# Mutating a nanobody against a Halarcobacter methyltransferase

The target is a class I SAM-dependent methyltransferase from Halarcobacter sp., possibly a single domain of it. Its site spans helical residues such as E36, S40 and N67, the loops around K44 and I69, and a strand carrying K169 and D171. The binder is a 123-residue nanobody, numbered sequentially rather than by an antibody scheme. All structures and binding effects here are computed; no design has been made or tested.

Target sequence: METLNHKFYYNSYLKYGISAKGVHWQSKKSQYIRFEVLTSFLEKIENHTLLDLGCGFAEYLNYLEINKITCKKYIGIDCEEFMIETAKKRYPNNRFLKANILEDDLEKVDYVICSGGYNLMNKVEFINAIENSFKIVKKGLIFNFLTKNNLHKLTIEEILKYSRNFTNKIDLNTNYLQNDATIYLKK

Starting nanobody: QVKLEESGGGSVQAGGSLRLSCAASGHISSKSTMGWFRQVPGKEREGVARITRRYGTTWYADSVRDRFTISQDNAKNTVYLQMNSLKLEDTAIYYCTLRTGPGYSDESSVAVWGQGTQVTVSS

Predicted complex (target, then binder):
């Protein structure tokens, strides 16, 4: 299904290519700050499989490489074919799959990391994506999102309330960028 | 050379509270993670809580979640562990730890250990 999400990201790709602007991040610096915060929730990463949900051009994998962080297995997924094709060219020895967390059955992994992958989702899609992502993790789900100027229209408090239906082990960080939050849902 | 000095240990009745402090001396990277491990004699060390220096990301062991709170004062190079609703099983030697790499590793990645401070919880 071609969605508003597809048209939005593809037009951005045509304009900016592989860059922070091409995936609608404010800058490469803020993108990497988000990666640092997401990664700080992980435990014993060298023993675990990571699924990078909404991986885009696989910039999180670049973050891991330049910081010499090695996981047991990295899997990148994105619903946009052009993102997956680009990621495969960039990292030919890593696994990338075209998939949609809202519609597809995905293999279980230790952790799901989602940096910005929920940002263009409405309220229902956002909640369903969190639930579906949490169903496939053995250890936990770490995701960030915009707290203002977003399509989901949810407050942090509302997201935490819905998340408590899945787990009581919830951690939050709002101390790294304005209008950005990271939530860890632990199994 | 970084050194860690713990304080605040002691004896308390079950249900009570203690606050541990750990001051670090020397140069500490902004990417460092400080935290606490504990050890019951005869058992392996276990992680209790950690906090990243730069962005304040916290982590807690399941056994202490919602009872213990880790915090930091970066101006003093100090981390605190507020331990509430203490249980008999919280009796252990508590070690302050420093890790200079990313905040995702286990005990083997700890670069500096404190001397340890005894916490004893009695009924």
């Amino acid at each position: 299904m071609e969605t508003l999400n597809h048209k939005f990201y593809y037009n951005s790709y045509l304009k900016y290519g592989i860059s922070a602007k091409g995936v609608h991040w404010q800058s490469k610096k803020s993108q990497y700050i988000r990666f640092e915060v997401l990664t700080s929730f992980l435990e014993k990463i060298e023993n675990h499989t990571l699924l990078d949900l909404g991986c885009g051009f696989a910039e999180y994998l670049n973050y891991l490489e330049i910081n010499k962080i090695t996981c047991k297995k990295y899997i990148g997924i994105d619903c946009e074919e052009f993102m997956i094709e680009t990621a495969k060219k960039r990292y030919p020895n890593n696994r990338f799959l075209k998939a949609n967390i809202l519609e597809d059955d995905l293999e279980k992994v230790d952790y799901v990391i989602c940096s910005g992958g929920y940002n263009l989702m409405n309220k229902v899609e956002f909640i369903n994506a969190i639930e579906n992502s949490f169903k496939i993790v053995k250890k936990g789900l770490i995701f960030n999102f915009l707290t203002k100027n977003n399509l989901h229209k949810l407050t942090i408090e509302e997201i935490l309330k819905y998340s408590r239906n899945f787990t009581n082990k919830i951690d939050l960080n709002t101390n790294y960028l304005q209008n950005d939050a990271t939530i860890y849902l632990k199994k | 050379q970084v050194k860690l000095e713990e304080s605040g240990g002691g004896s308390v009745q079950a249900g009570g509270s203690l606050r541990l402090s750990c001051a670090a001396s020397g140069h500490i990277s902004s990417k460092s993670t400080m935290g606490w491990f504990r050890q019951v004699p005869g058992k392996e060390r276990e992680g209790v809580a950690r906090i990243t220096r730069r962005y304040g990301t916290t982590w807690y062991a399941d056994s202490v979640r919602d009872r213990f709170t880790i915090s930091q004062d970066n101006a003093k190079n100090t981390v605190y562990l507020q331990m509430n609703s203490l249980k008999l099983e919280d009796t252990a030697i508590y070690y302050c730890t420093l890790r200079t790499g990313p905040g995702y590793s286990d005990e083997s990645s700890v670069a500096v250990w404190g001397q340890g401070t005894q916490v004893t919880v009695s009924s």

In the starting model, CDR2 lies against the target's I33–E43 stretch and N173, while CDR3 reaches L42–E46 and I69. Each round mutates the best design so far and is compared with it.

## Round 1: R50->T/Y55->E

These CDR2 mutations are predicted to impair binding severely, and are dropped. Binder R50 originally hydrogen-bonds to the backbone of target S40 and L42, and Y55 rests on target I33, E36, V37 and Y176. The variant has no reliable pose. Threonine's short reach and glutamate's charge beside E36 are both plausible causes.

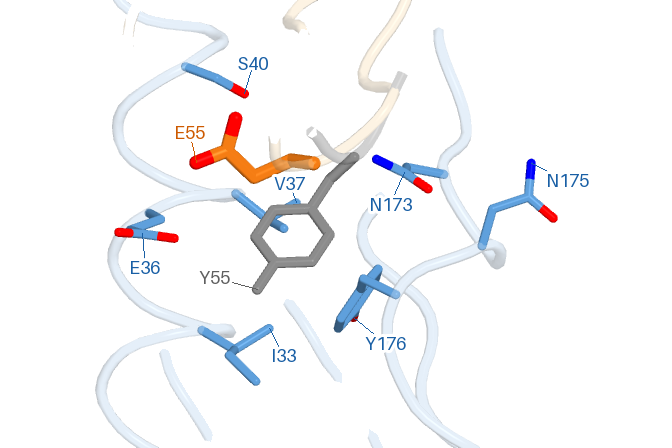
Y55->E near target I33, E36, V37 and Y176, with the old side chain gray, the new one orange and target residues blue. These views use one predicted model apiece and draw its polar contacts as dashes; the text goes by what most predictions agree on, which may be fewer bonds.

## Round 2: T58->R/G101->R

The modelled interaction gets stronger, and both mutations are kept. In CDR2, position 58 only grazes target F41 and D171 with either side chain. In CDR3, R101 hydrogen-bonds to the backbone of target K68, where glycine had no stable contact. Nearby, binder G103 and Y104 gain hydrogen bonds to the backbone of target I45 and T70, respectively, and Y104 meets target E46. This suggests a better-seated CDR3.

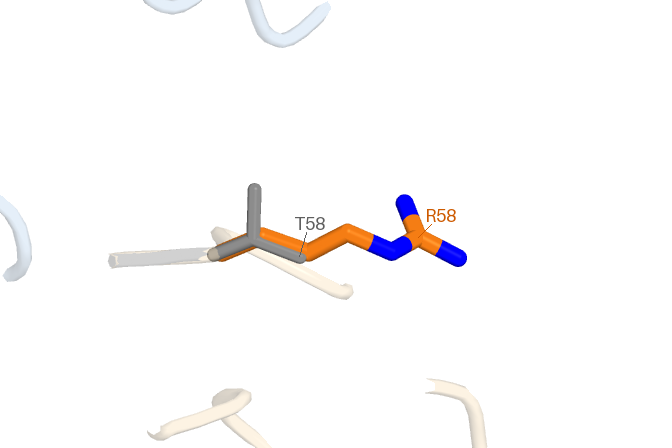
T58->R, with no target residue close enough to be drawn.

## Round 3: R58->K/Y104->F

This pair is predicted to impair binding and is discarded. Binder position 58 stays peripheral. Y104 lies against target I45, E46 and I69 and bonds to the T70 backbone, whereas phenylalanine, lacking the hydroxyl, merely brushes I45. Losing these contacts with nothing in exchange may explain the decline.

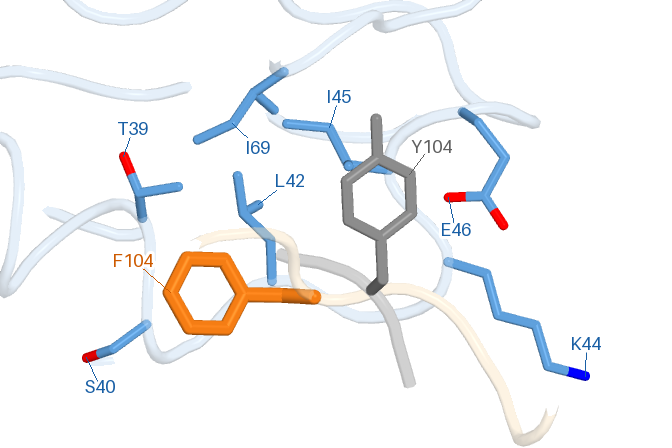
Y104->F beside target I45, E46 and I69.

## Round 4: G103->H/Y104->I

Predicted binding is essentially unchanged, so the best design so far stands. Binder H103 trades glycine's backbone hydrogen bonds with target K44 and I45 for packing against T39 and I69. I104 makes no lasting contact, and binder P102 leaves I69. The new packing at 103 may offset these losses.

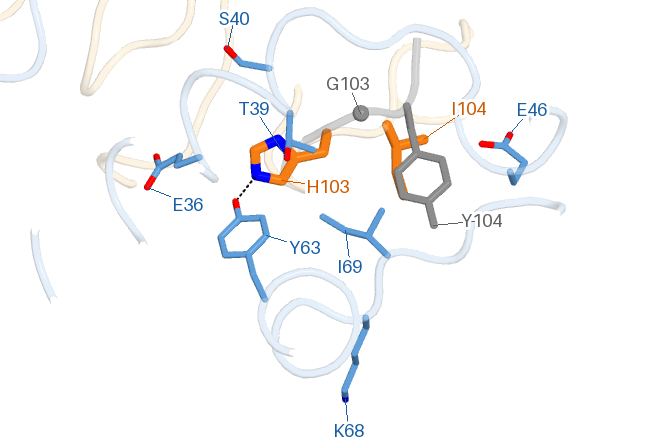
G103->H/Y104->I among target T39, E46 and I69.

## Round 5: G103->A/Y104->L

The modelled interaction holds level, and neither mutation is retained. Binder A103 sits against target I45 and I69 instead of making backbone bonds, while L104 only skims E46. Binder R50 also loses its bond to target L42. Position 103 seems able to take over some of the tyrosine's nonpolar packing.

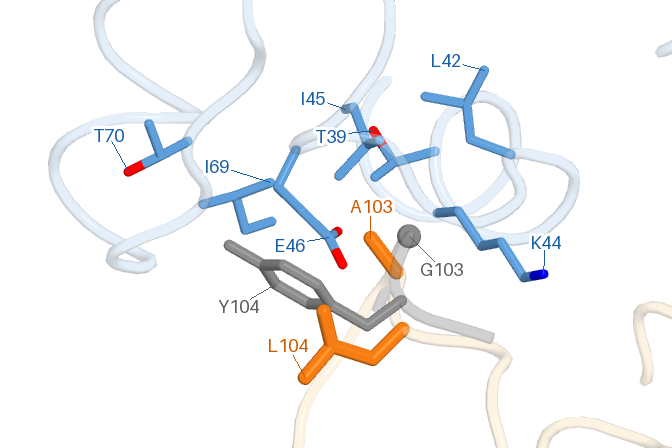
G103->A/Y104->L near target I45, E46 and I69.

## Round 6: R99->F/T100->R

These CDR3 mutations are predicted to improve binding and are carried forward. Neither position has a persistent target contact before or after. Binder P102 even loses its packing on target I69, and S105 its bond to the target K44 backbone. The contacts do not explain the gain, though a change in loop shape might.

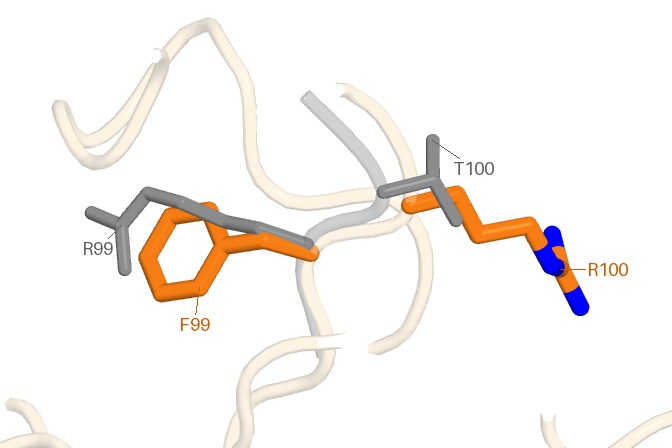
R99->F/T100->R, with no target residue near enough to be shown.

## Round 7: Y55->R

With arginine here the modelled interaction gets weaker, so tyrosine stays. Binder R55 preserves the packing on target I33, E36, V37 and Y176 and the backbone bond to N173. It adds a salt bridge to E36, and binder K31 gains a bond to target N67. These additions do not account for a decline; a flat ring may simply suit this partly nonpolar patch better than a flexible, charged chain.

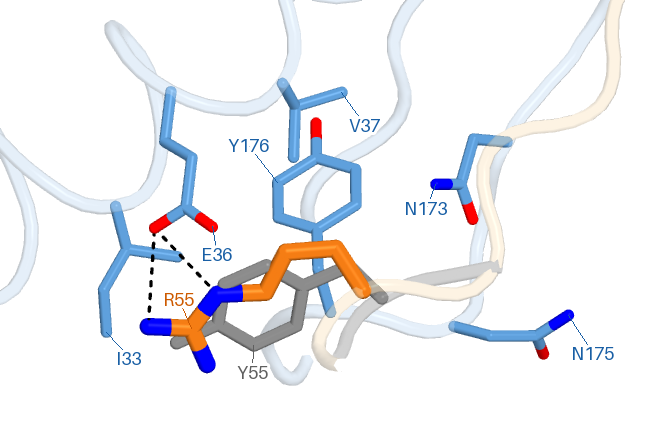
Y55->R against target I33, E36, V37 and Y176.

## Round 8: P102->I

Isoleucine is predicted to improve binding and joins the best design so far. Binder P102 hardly reaches target I69, whereas I102 settles onto E36, T39 and S40. Its branched nonpolar side chain probably covers helix surface that proline leaves open. In CDR1, K31 also gains a hydrogen bond to target N67.

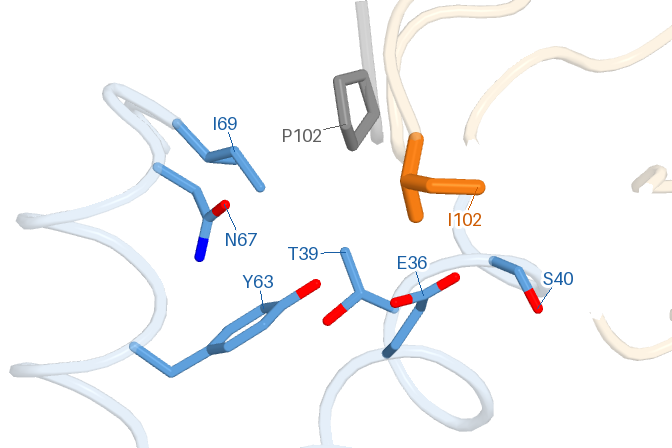
P102->I beside target E36, T39, S40 and I69.

## Round 9: Y55->F/G103->L

The modelled interaction weakens, and the pair is set aside. Binder F55 keeps the tyrosine's contacts. L103 presses on target T39 and I69, where glycine made only glancing contacts, but binder R101 loses its bond to target K68, and Y104 its packing on target I45 and I69. Leucine may crowd its neighbours, although a cost from the missing hydroxyl at 55 cannot be excluded.

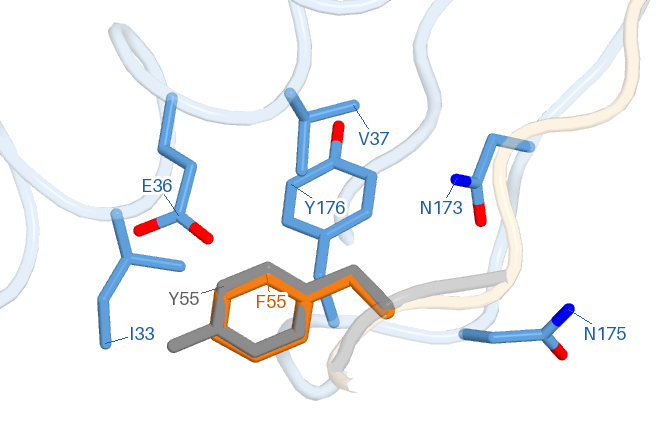
Y55->F against target I33, E36, V37 and Y176.

## Round 10: R58->P/I102->P

Predicted binding falls sharply, and both mutations are dropped. The nanobody adopts a different pose, in which the formerly peripheral position 58 makes a backbone bond to target N173 and lies against N175. P102 retains packing on target T39 but not E36 or S40. Undoing round 8 probably contributes, and proline may also distort CDR2.

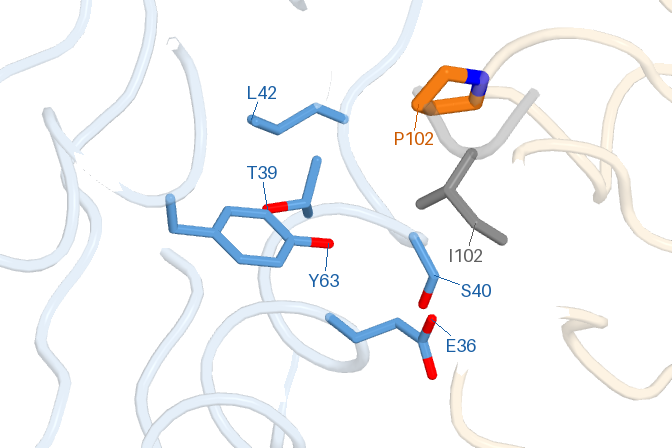
I102->P near target E36, T39 and S40.

## Round 11: R54->N/Y104->M

The modelled interaction becomes much weaker, so neither mutation is kept. In CDR2, the salt bridge from R54 to target E36 gives way to a hydrogen bond from neutral asparagine. M104 just brushes target E46, giving up the tyrosine's contacts with I45, I69 and T70, and binder K31 releases target N67. Since replacing Y104 was tolerated alongside changes at 103, the lost charge pair may be an important part of the cost.

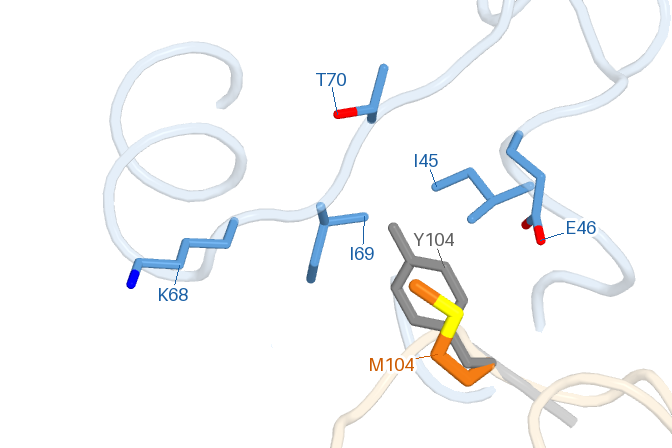
Y104->M among target I45, E46, I69 and T70.

## Round 12: R54->K/Y55->N

This pair is predicted to impair binding greatly and is not retained. No dependable pose emerges, so the new contacts are unknown. Lysine keeps the charge that paired binder R54 with target E36, but small, polar asparagine is unlikely to cover target I33, V37 and Y176 as tyrosine does.

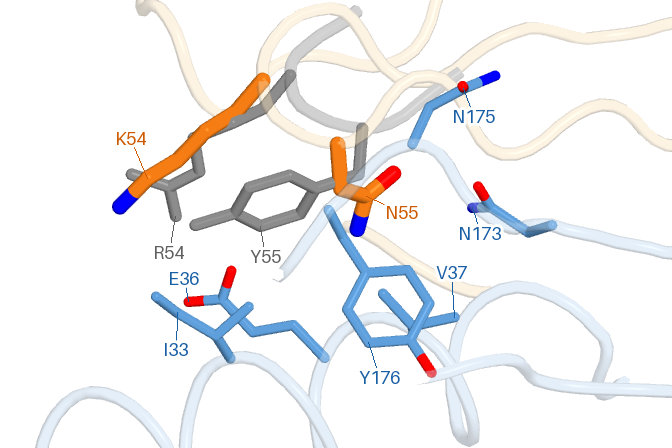
R54->K/Y55->N near target I33, E36, V37 and Y176.

## Round 13: Y55->K/D106->N

Here the modelled interaction is far weaker, and the best design so far stands. The variant's placement is uncertain. In CDR3, D106 lies against target K44 and near the like-charged E46, so neutralizing it could remove both attraction and repulsion. The loss of the ring at binder position 55 is the likelier cause, though it is not isolated.

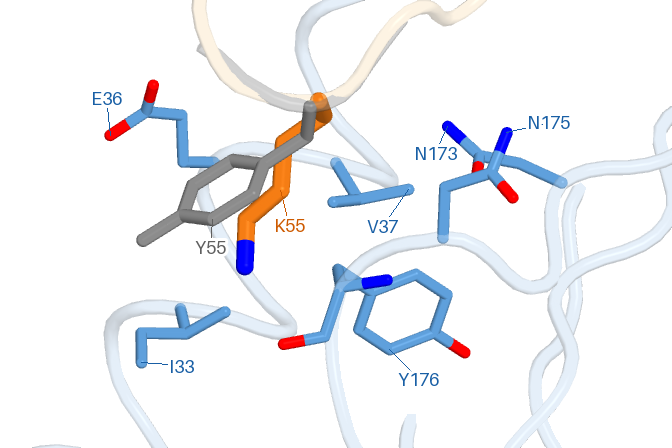
Y55->K, with the variant laid onto the earlier design's pose, near target I33, E36, V37 and Y176.

## Round 14: T57->I/I102->H

A large loss of binding is predicted, and the mutations are discarded. No trustworthy pose is found. In CDR2, T57 hydrogen-bonds to target S40 and N173 and packs against S40 and F41; isoleucine has no hydroxyl for such bonds. Histidine, meanwhile, puts a polar ring where binder I102 fitted the target helix. Either could be responsible.

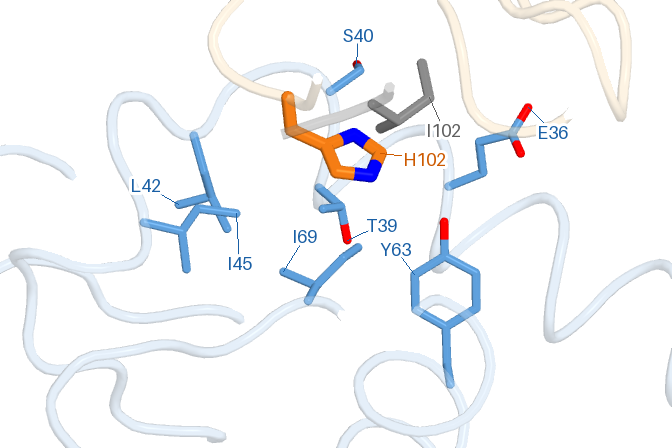
I102->H beside target E36, T39 and S40.

## Round 15: R101->L

Leucine is predicted to impair binding, so arginine remains. Binder L101 only grazes target N67 and K68, and its side chain cannot replace the hydrogen bond to the K68 backbone. Binder R50 regains a bond to target L42, and G103 its bonds to target K44 and I45, apparently without compensating. This single mutation supports a role for R101 in the gain of round 2.

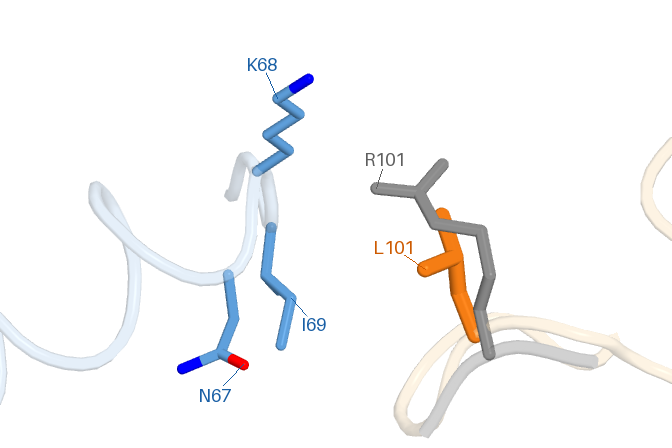
R101->L near target N67, K68 and I69.

## The resulting design

The best design overall comes from round 8 and carries T58->R/R99->F/T100->R/G101->R/P102->I. It is predicted to bind far more strongly than the starting nanobody, with a confidently modelled interface.

Final sequence: QVKLEESGGGSVQAGGSLRLSCAASGHISSKSTMGWFRQVPGKEREGVARITRRYGTRWYADSVRDRFTISQDNAKNTVYLQMNSLKLEDTAIYYCTLFRRIGYSDESSVAVWGQGTQVTVSS

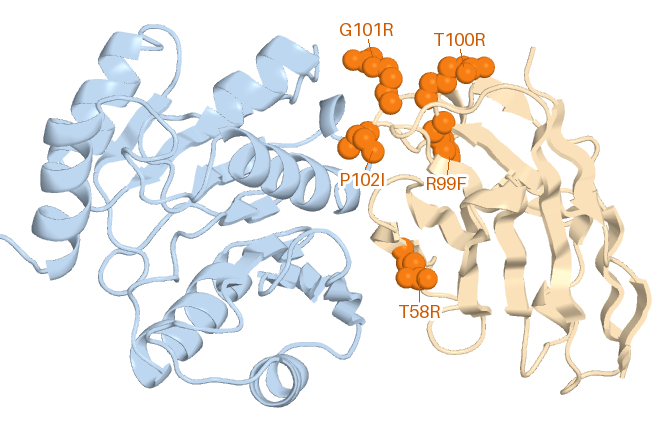
The whole final complex, with the target pale blue, the binder pale orange and side chains that differ from the start as orange spheres.

## What this target wants from a binder

In CDR2, the predictions favor tyrosine at 55 over the target's I33, V37 and Y176 patch, arginine at 54 paired with target E36, and a small hydroxyl side chain at 57 for target S40 and N173. Positions 54 and 57 change only alongside other mutations, so their evidence is less direct.

In CDR3, they favor a long hydrogen-bond donor at 101 for the target K68 backbone and a branched nonpolar residue at 102 against target E36, T39 and S40. Target I45 and I69 are covered by binder Y104, although alanine or histidine at 103 may partly stand in. The F99/R100 pair is favored for reasons the contacts leave unexplained.

Other modelled contacts are never probed by mutation: binder K31 with target N67, W59 with target E43, and framework D62 and R65 in salt bridges with target K169, K186 and D171.

The predictions argue against charged or small polar residues at 55, leucine at 101, proline at 102, and replacing Y104 without supplying other packing. An added salt bridge or hydrogen bond does not by itself ensure stronger predicted binding.